Designing a nanobody against a DUF3293 domain-containing protein from Leptospira

Target sequence: MDSYLKTRYLVFEPNLSIFAESFNPTLDRFLKEHGKKEWAYLTAFNPRSEVISSEKNRRRNDELKQELDGYSIFEGEGKGDDPDWIPESSFLVLGISERKAILLGKKFQQNAILIGRIGCRSKLKFLY

Starting nanobody, numbered sequentially along the chain: QVQLVETGGGLVQAGGSLRLSCAASGNLSSINYMGWFRQAPGKQRELVAAINRAGGANYADSVKGRFTISRDNTKGSVYLQMNSLKPEDTAVYYCAAFRVILLSLLQVYWGRGTQVTVSS

This is the structural model for those sequences.
Amino acid sequence: MDSYLKTRYLVFEPNLSIFAESFNPTLDRFLKEHGKKEWAYLTAFNPRSEVISSEKNRRRNDELKQELDGYSIFEGEGKGDDPDWIPESSFLVLGISERKAILLGKKFQQNAILIGRIGCRSKLKFLY
Amino acid sequence: QVQLVETGGGLVQAGGSLRLSCAASGNLSSINYMGWFRQAPGKQRELVAAINRAGGANYADSVKGRFTISRDNTKGSVYLQMNSLKPEDTAVYYCAAFRVILLSLLQVYWGRGTQVTVSS
């Protein structure tokens, strides 16, 4: 088994599936409908790769959501291909610059964020 | 389960070039990315470049245009061509193999590191 693109970055409404390093015509249409060219997919779950309680993760995501005030955001979750990993509640954020998305990911001690532009492959940005 | 061995480090004058190699062995079936990190004395380890199985590369801003990552899928080897080297590139360079499970969760295997020293 050599598939390395199995993690799904879901958006609940509109019902979207995003994959890393991939084109997404459905997401491109969604961006166009909102007049936006850039996006990020962000979470505050499990800082520094430490699995923490559901309540702490929810509080961290509430804080992240506050930091995203003023952006169009859409709730979703990251799902790995291993059922033993709990899905990671996340936000699709439209119209956010790469620089701002990186700053937020670092503030919430994330190892990576997913970013993109209309018509381009999504990109995993590592925040080490 | 995964072993990584770096070669190609050394001393070079500013403006010069080096090519790092990383030989990977063991079970690589779950690995999404391979890449290079570096750590200068007293500084945090930082990403230099990463490459996925399809050849898509991701670079730190400080090395864009000067460094090129490549891979040999048949051997599981990864290479870093470093051109136009500067004294600030001086660091221990680590090969890494990793799987992105979730945005916040990585499984990482590290090499032992190879020293790169760039003299002025």

All structures here are computed rather than measured, so every effect on binding is a prediction.

Round 1 tests Asn52Arg + Leu103Lys + Leu106Ile. In CDR2, Asn52 touches the target's Tyr4. In CDR3, Leu103 nestles among the target's Tyr9, Tyr41, Thr43, Ala112 and Ile113, while Leu106 meets its Asn111 and Tyr128. Engagement of the target by this variant is predicted to wane. No reliable pose emerges, but burying a charged lysine in largely nonpolar surroundings is a plausible cost.

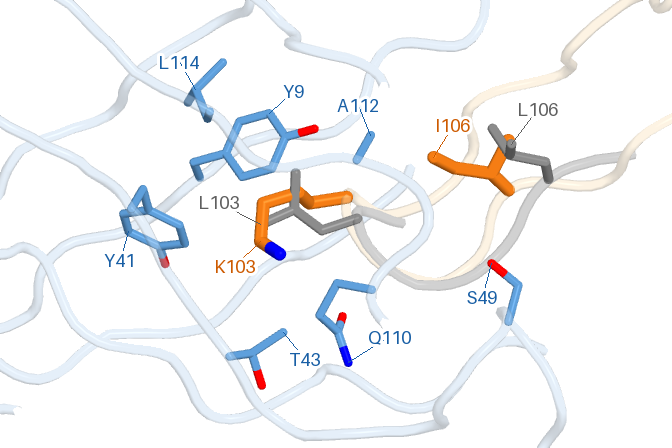
Leu103Lys and Leu106Ile near the target's Tyr9, Tyr41 and Ala112, with old side chains gray, new ones orange and target residues blue. Here and below, any dashes link polar atoms that lie close in one sampled model; the text goes by what most predictions agree on, which may be fewer bonds.

Round 2 tries Tyr59Phe + Leu103Asn + Leu106Asp, replacing the same leucines and a CDR2 tyrosine that grazes the target's Lys125. Carrying these, the binder probably binds no differently from the running best. The pose is uncertain and offers no explanation, and the starting design stays.

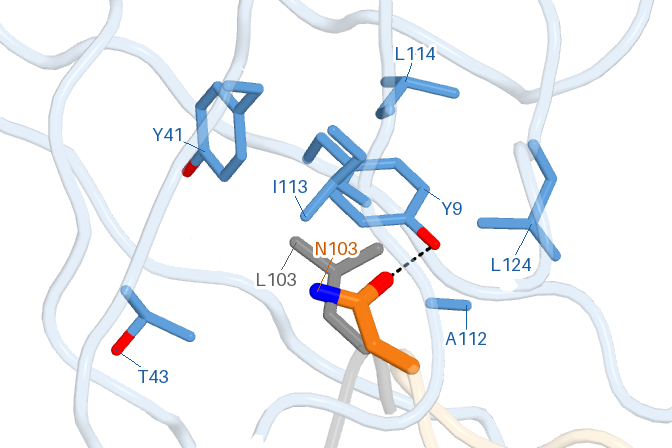
Leu103Asn beside the target's Tyr9, Tyr41 and Ile113.

Round 3 makes Phe98Leu + Leu103Gly + Leu105Ser, all in CDR3. Phe98 rests on the target's Phe126, Leu105 lies against its Ser49 and Trp85, and Leu103 fills the site by its Tyr9. With these mutations, predicted binding comes out stronger than for the running best, and all are kept. Gly103 hydrogen bonds through its backbone to the target's Tyr9 and Ile113, Ser105 still touches its Ser49, and Leu98 has no steady partner. Shedding bulk may let the loop settle against the target's strands, though no single mutation can be credited.

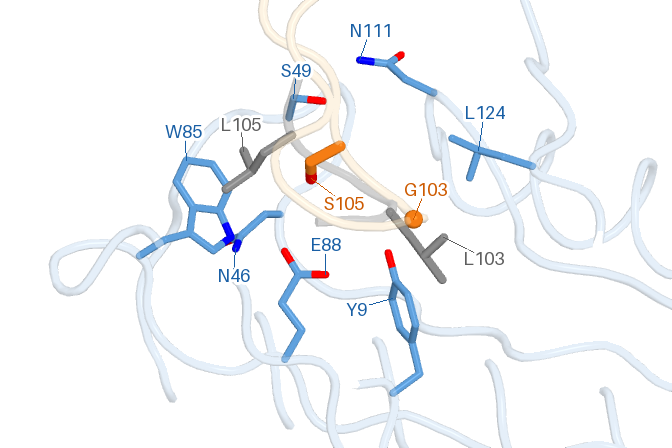
Leu103Gly and Leu105Ser with the target's Tyr9, Ser49 and Trp85.

Round 4 introduces Ala50Gly + Val100Ala + Leu106Val. Ala50 in CDR2 contacts the target's Phe126, Val100 in CDR3 its Tyr4 and Leu124, and Leu106 its Asn111, Phe126 and Tyr128. The variant is expected to lose much affinity for the target. It has no dependable pose, but each mutation removes carbon from a hydrophobic contact, which probably leaves gaps.

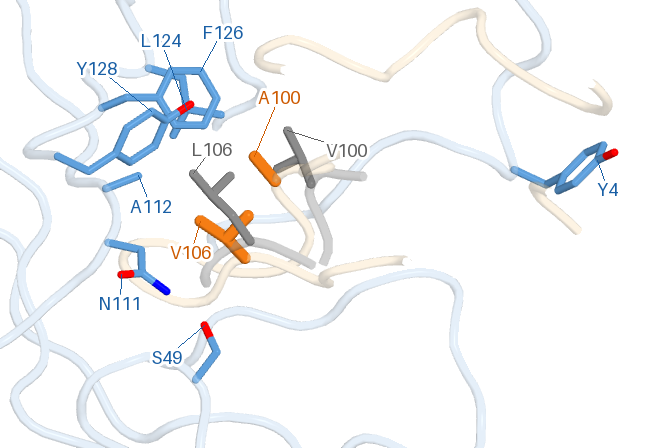
Val100Ala and Leu106Val near the target's Leu124, Phe126 and Tyr128.

Round 5 pairs Gly56Arg + Ser104Asn. Gly56 in CDR2 has no lasting contact, whereas Ser104 in CDR3 hydrogen bonds to the target's Glu88 and, backbone to backbone, its Asn111. Predicted engagement of the target weakens, and the pair is dropped. Without a trustworthy pose, the contacts cannot say why.

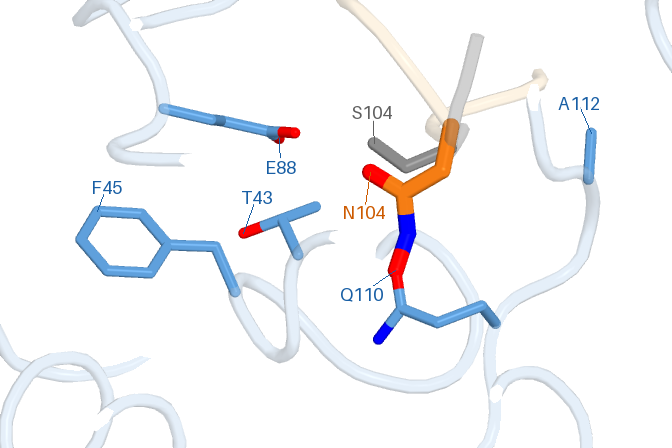
Ser104Asn among the target's Thr43, Glu88 and Gln110.

Round 6 tests Gly56Arg + Leu102Ala. Besides the uninvolved Gly56, this replaces a CDR3 leucine lying across the target's Gly78, Lys79, Trp85 and Glu88. Carrying the pair, the nanobody is probably a stronger binder than the running best, which it replaces. Ala102 retains the target's Trp85 and Glu88, and the binder's Arg99 regains a salt bridge to the target's Asp81. Arg56 leans on the target's Arg121 despite their like charges, so the gain may owe more to a less crowded CDR3.

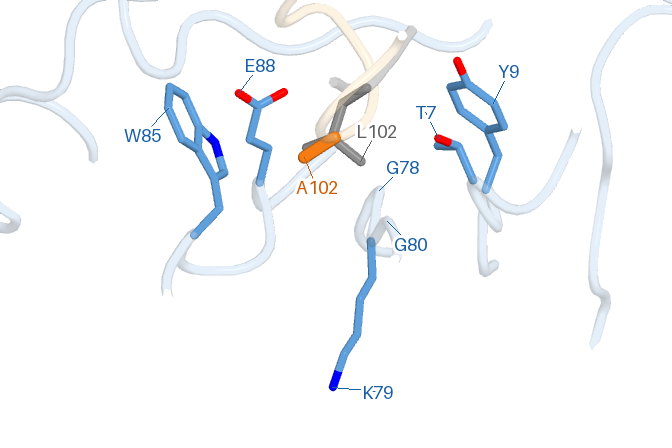
Leu102Ala beside the target's Lys79, Trp85 and Glu88.

Round 7 makes Asn32Phe + Ile101Glu. Asn32 in CDR1 brushes the target's Tyr4 and Leu5, while Ile101 in CDR3 sits on its Trp85 and shares a backbone hydrogen bond with its Gly80. With this pair, computed binding comes out far weaker than for the running best. The pose is unresolved, but glutamate would cover tryptophan poorly and could be repelled by the target's nearby Asp82.

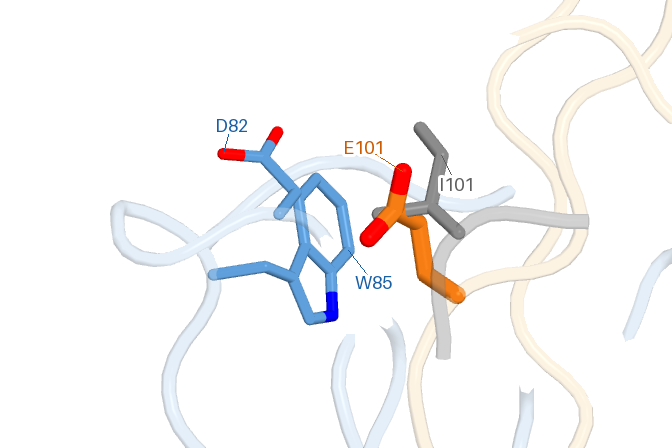
Ile101Glu near the target's Asp82 and Trp85.

Round 8 tries Tyr33Glu + Arg99His. Tyr33 in CDR1 hydrogen bonds to the target's Glu21 and lies on its Leu124 and Phe126, and Arg99 forms the salt bridge to its Asp81. The variant is predicted to lose a great deal of affinity. Glu33 touches only the target's Phe126, and His99 reaches its Asp81 with just a hydrogen bond. Likely costs are the missing ring, an acid near the target's Glu21 and the lost charge pairing.

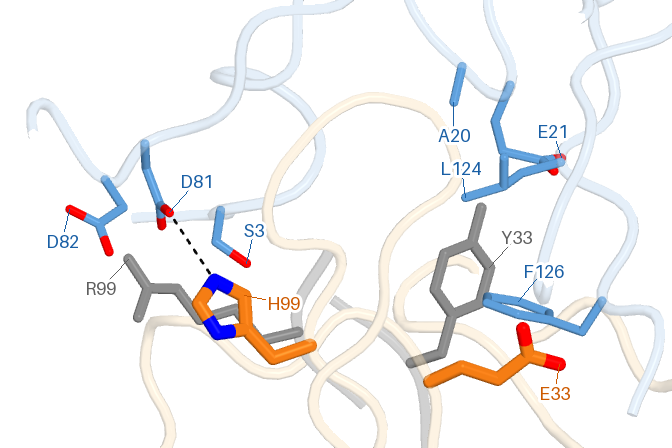
Tyr33Glu and Arg99His with the target's Glu21, Asp81 and Phe126.

Round 9 combines Tyr33Met + Asn58Trp, changing that tyrosine again along with a CDR2 asparagine that skims the target's Leu124. Modelled engagement of the target falls sharply, and no convincing pose is found. Neither methionine nor glutamate offers tyrosine's combination of ring and hydroxyl, which may explain both rounds, although the bulky Trp58 could also interfere.

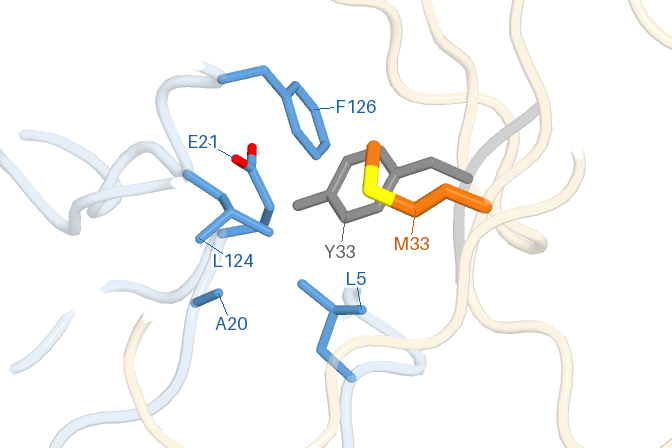
Tyr33Met near the target's Glu21, Leu124 and Phe126.

Round 10 tests Arg53Asn + Val100Ile + Ser104Asn. Arg53 in CDR2 rests against the target's Tyr4, Val100 contacts its Thr7 and Leu124, and Ser104 now hydrogen bonds to its Glu88 and Gln110. Carrying these mutations, the nanobody is probably a far stronger binder, and it becomes the running best.

Asn53 hydrogen bonds to Ser3 and Tyr4 in the target's N-terminal helix, and Ile100 keeps valine's partners with a larger side chain. Asn104 hydrogen bonds to the backbone of the target's Tyr41 and fits against its Thr43 and Ala112, while the binder's Asn52 gains a hydrogen bond to the target's Glu21. Short amides seem well matched to these polar sites. Since Asn104 also appears in the weaker round 5 variant, any benefit from it probably depends on its neighbors, perhaps the smaller Ala102.

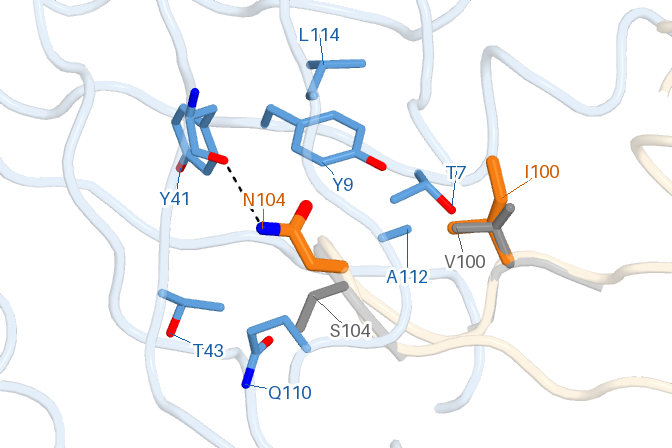
Ser104Asn and Val100Ile with the target's Thr7, Tyr41 and Thr43.

Round 11 makes Asn53Arg + Ile100Val + Ser105Gly. It reverts the residues at the target's helix and its Leu124, and removes a serine that touches its Ser49 and Trp85 and hydrogen bonds to its Glu88. With these mutations, predicted binding comes out much weaker than for the running best. Arg53 finds a salt bridge to the target's Asp2 but gives up the helix hydrogen bonds. Val100 loses the target's Thr7, and Gly105 makes only glancing contact. One new charge pair apparently cannot repay these losses.

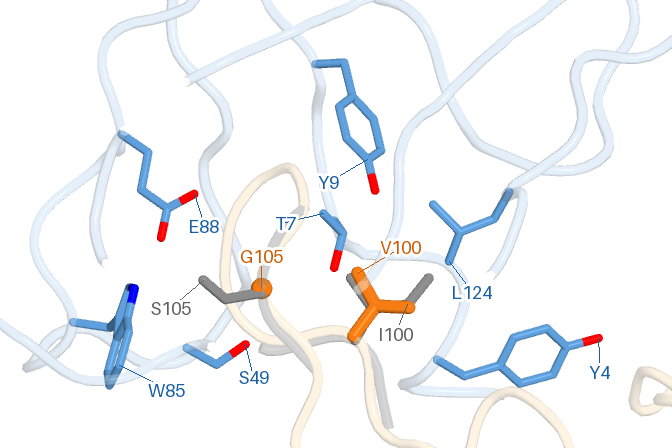
Ile100Val and Ser105Gly near the target's Thr7, Trp85 and Glu88.

Round 12 pairs Asn58Arg + Leu98Pro. Asn58 now grazes the target's Lys123, and Leu98 lies on its Phe126. The variant is expected to lose substantial affinity. Arg58 gains a salt bridge to the target's Glu21 and a hydrogen bond to its Leu124 backbone, and Pro98 still meets its Phe126. However, the binder's Asn32 and Tyr33 lose contacts with the target's Tyr4, and Ala50 leaves the target's Phe126. Proline may distort the base of CDR3, or arginine may shift the docking.

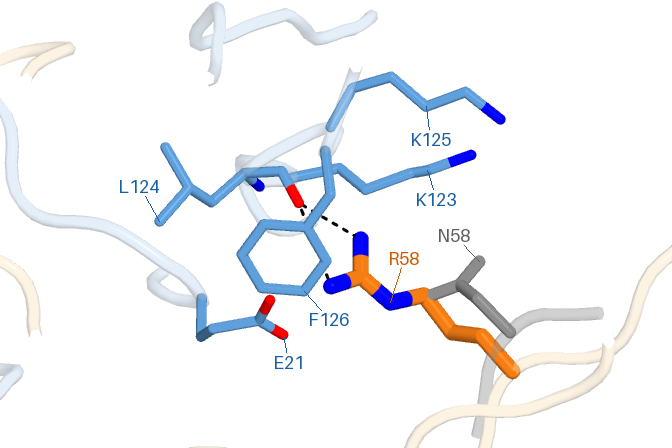
Asn58Arg beside the target's Glu21, Lys123 and Leu124.

Round 13 tries Asn53Ile + Gly103Ile + Asn104Arg. The outgoing residues hydrogen bond to the target's helix, its Tyr9 and its Tyr41 backbone, respectively. Engagement of the target is predicted to drop steeply. No credible pose results, but isoleucine cannot supply the side-chain hydrogen bonding of Asn53, and enlarging both 103 and 104 probably overfills their site.

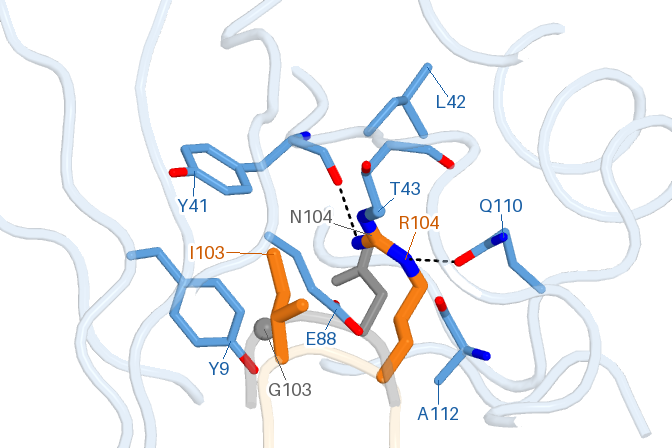
Gly103Ile and Asn104Arg among the target's Tyr9, Tyr41 and Glu88.

Round 14 tests Arg56Glu + Ser105Tyr. Arg56 now forms a salt bridge with the target's Glu21 while staying near its Arg121, and Ser105 bonds to its Glu88. Carrying the pair, the nanobody is probably a much weaker binder than the running best. The pose is doubtful. Glu56 might suit the target's Arg121 but would repel its Glu21, and tyrosine may be too large for the serine's space.

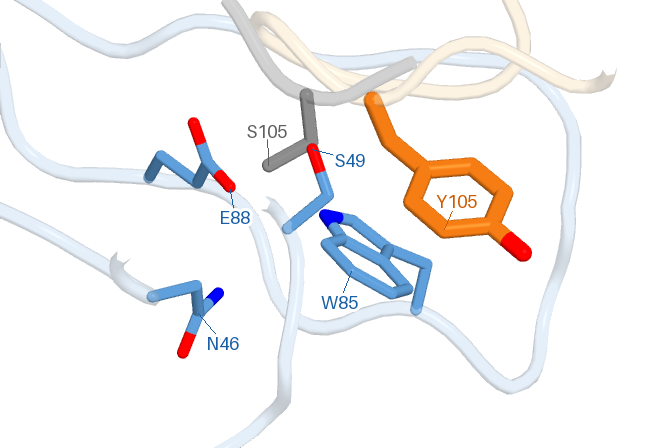
Ser105Tyr near the target's Ser49, Trp85 and Glu88.

Round 15 makes Ile100Val + Leu106Ile. Ile100 contacts the target's Thr7 and Leu124, and Leu106 spans its Asn111, Ala112, Phe126 and Tyr128. With these conservative mutations, computed binding comes out weaker than for the running best. Val100 keeps the same partners, but Ile106 no longer reaches the target's Tyr128, and the binder's Asn32 loses its hold on the helix. Side-chain reach and branching seem to matter even among similar hydrophobic residues.

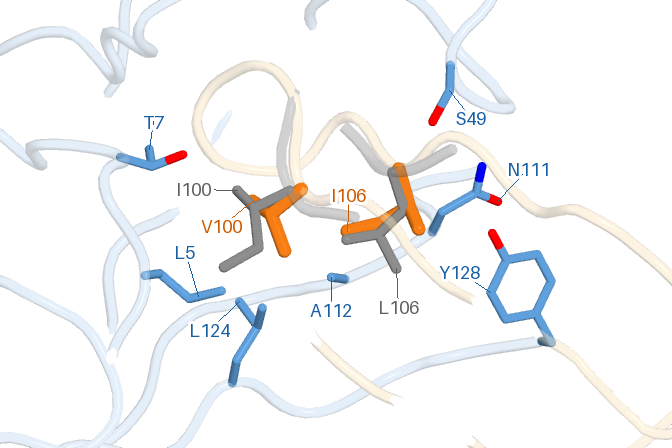
Ile100Val and Leu106Ile with the target's Thr7, Leu124 and Tyr128.

Round 16 combines Asn32Ile + Asn52Lys + Ser105Lys. Asn32 hydrogen bonds to the target's Ser3 and Tyr4, Asn52 to its Glu21, and Ser105 to its Glu88. The variant is predicted to lose much of its affinity, and its placement is uncertain. The lysines could complement the glutamates in charge but are probably too long, while isoleucine removes an amide from beside the helix.

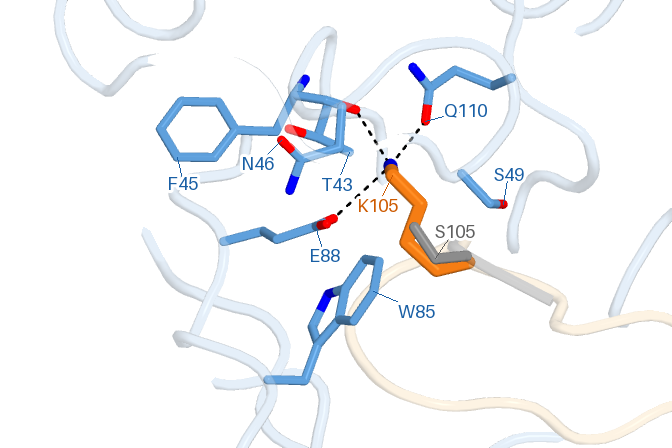
Ser105Lys among the target's Ser49, Trp85 and Glu88.

The best design overall comes from round 10 and carries Arg53Asn + Gly56Arg + Phe98Leu + Val100Ile + Leu102Ala + Leu103Gly + Ser104Asn + Leu105Ser. Its modelled interface is confident, and it is predicted to bind far more strongly than the starting nanobody.

Final sequence: QVQLVETGGGLVQAGGSLRLSCAASGNLSSINYMGWFRQAPGKQRELVAAINNAGRANYADSVKGRFTISRDNTKGSVYLQMNSLKPEDTAVYYCAALRIIAGNSLQVYWGRGTQVTVSS

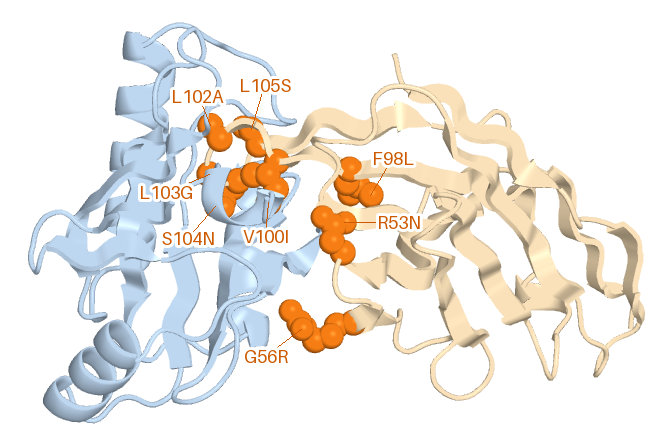
The final complex, with the target pale blue, the binder pale orange and side chains that differ from the start as orange spheres.

Although no mutation is tested alone, the predictions favor a compact CDR3 tip: Ala102 against the target's Trp85, Gly103 at its Tyr9, Asn104 at its Tyr41 and Ser105 at its Glu88. On either side they favor full-sized hydrophobic residues, with Ile100 on the target's Leu124, Ile101 on its Trp85 and Leu106 on its Phe126 and Tyr128. The binder's Tyr33 bridges that hydrophobic patch and the target's Glu21, which also accepts Asn52 and Arg56. Short amides at binder positions 32 and 53 suit the target's N-terminal helix.

The predictions discourage bulky or long charged residues at binder positions 103 to 105, acids at 33, 56 or 101, smaller side chains at 100 or 106, and new salt bridges gained at the expense of existing packing and hydrogen bonds.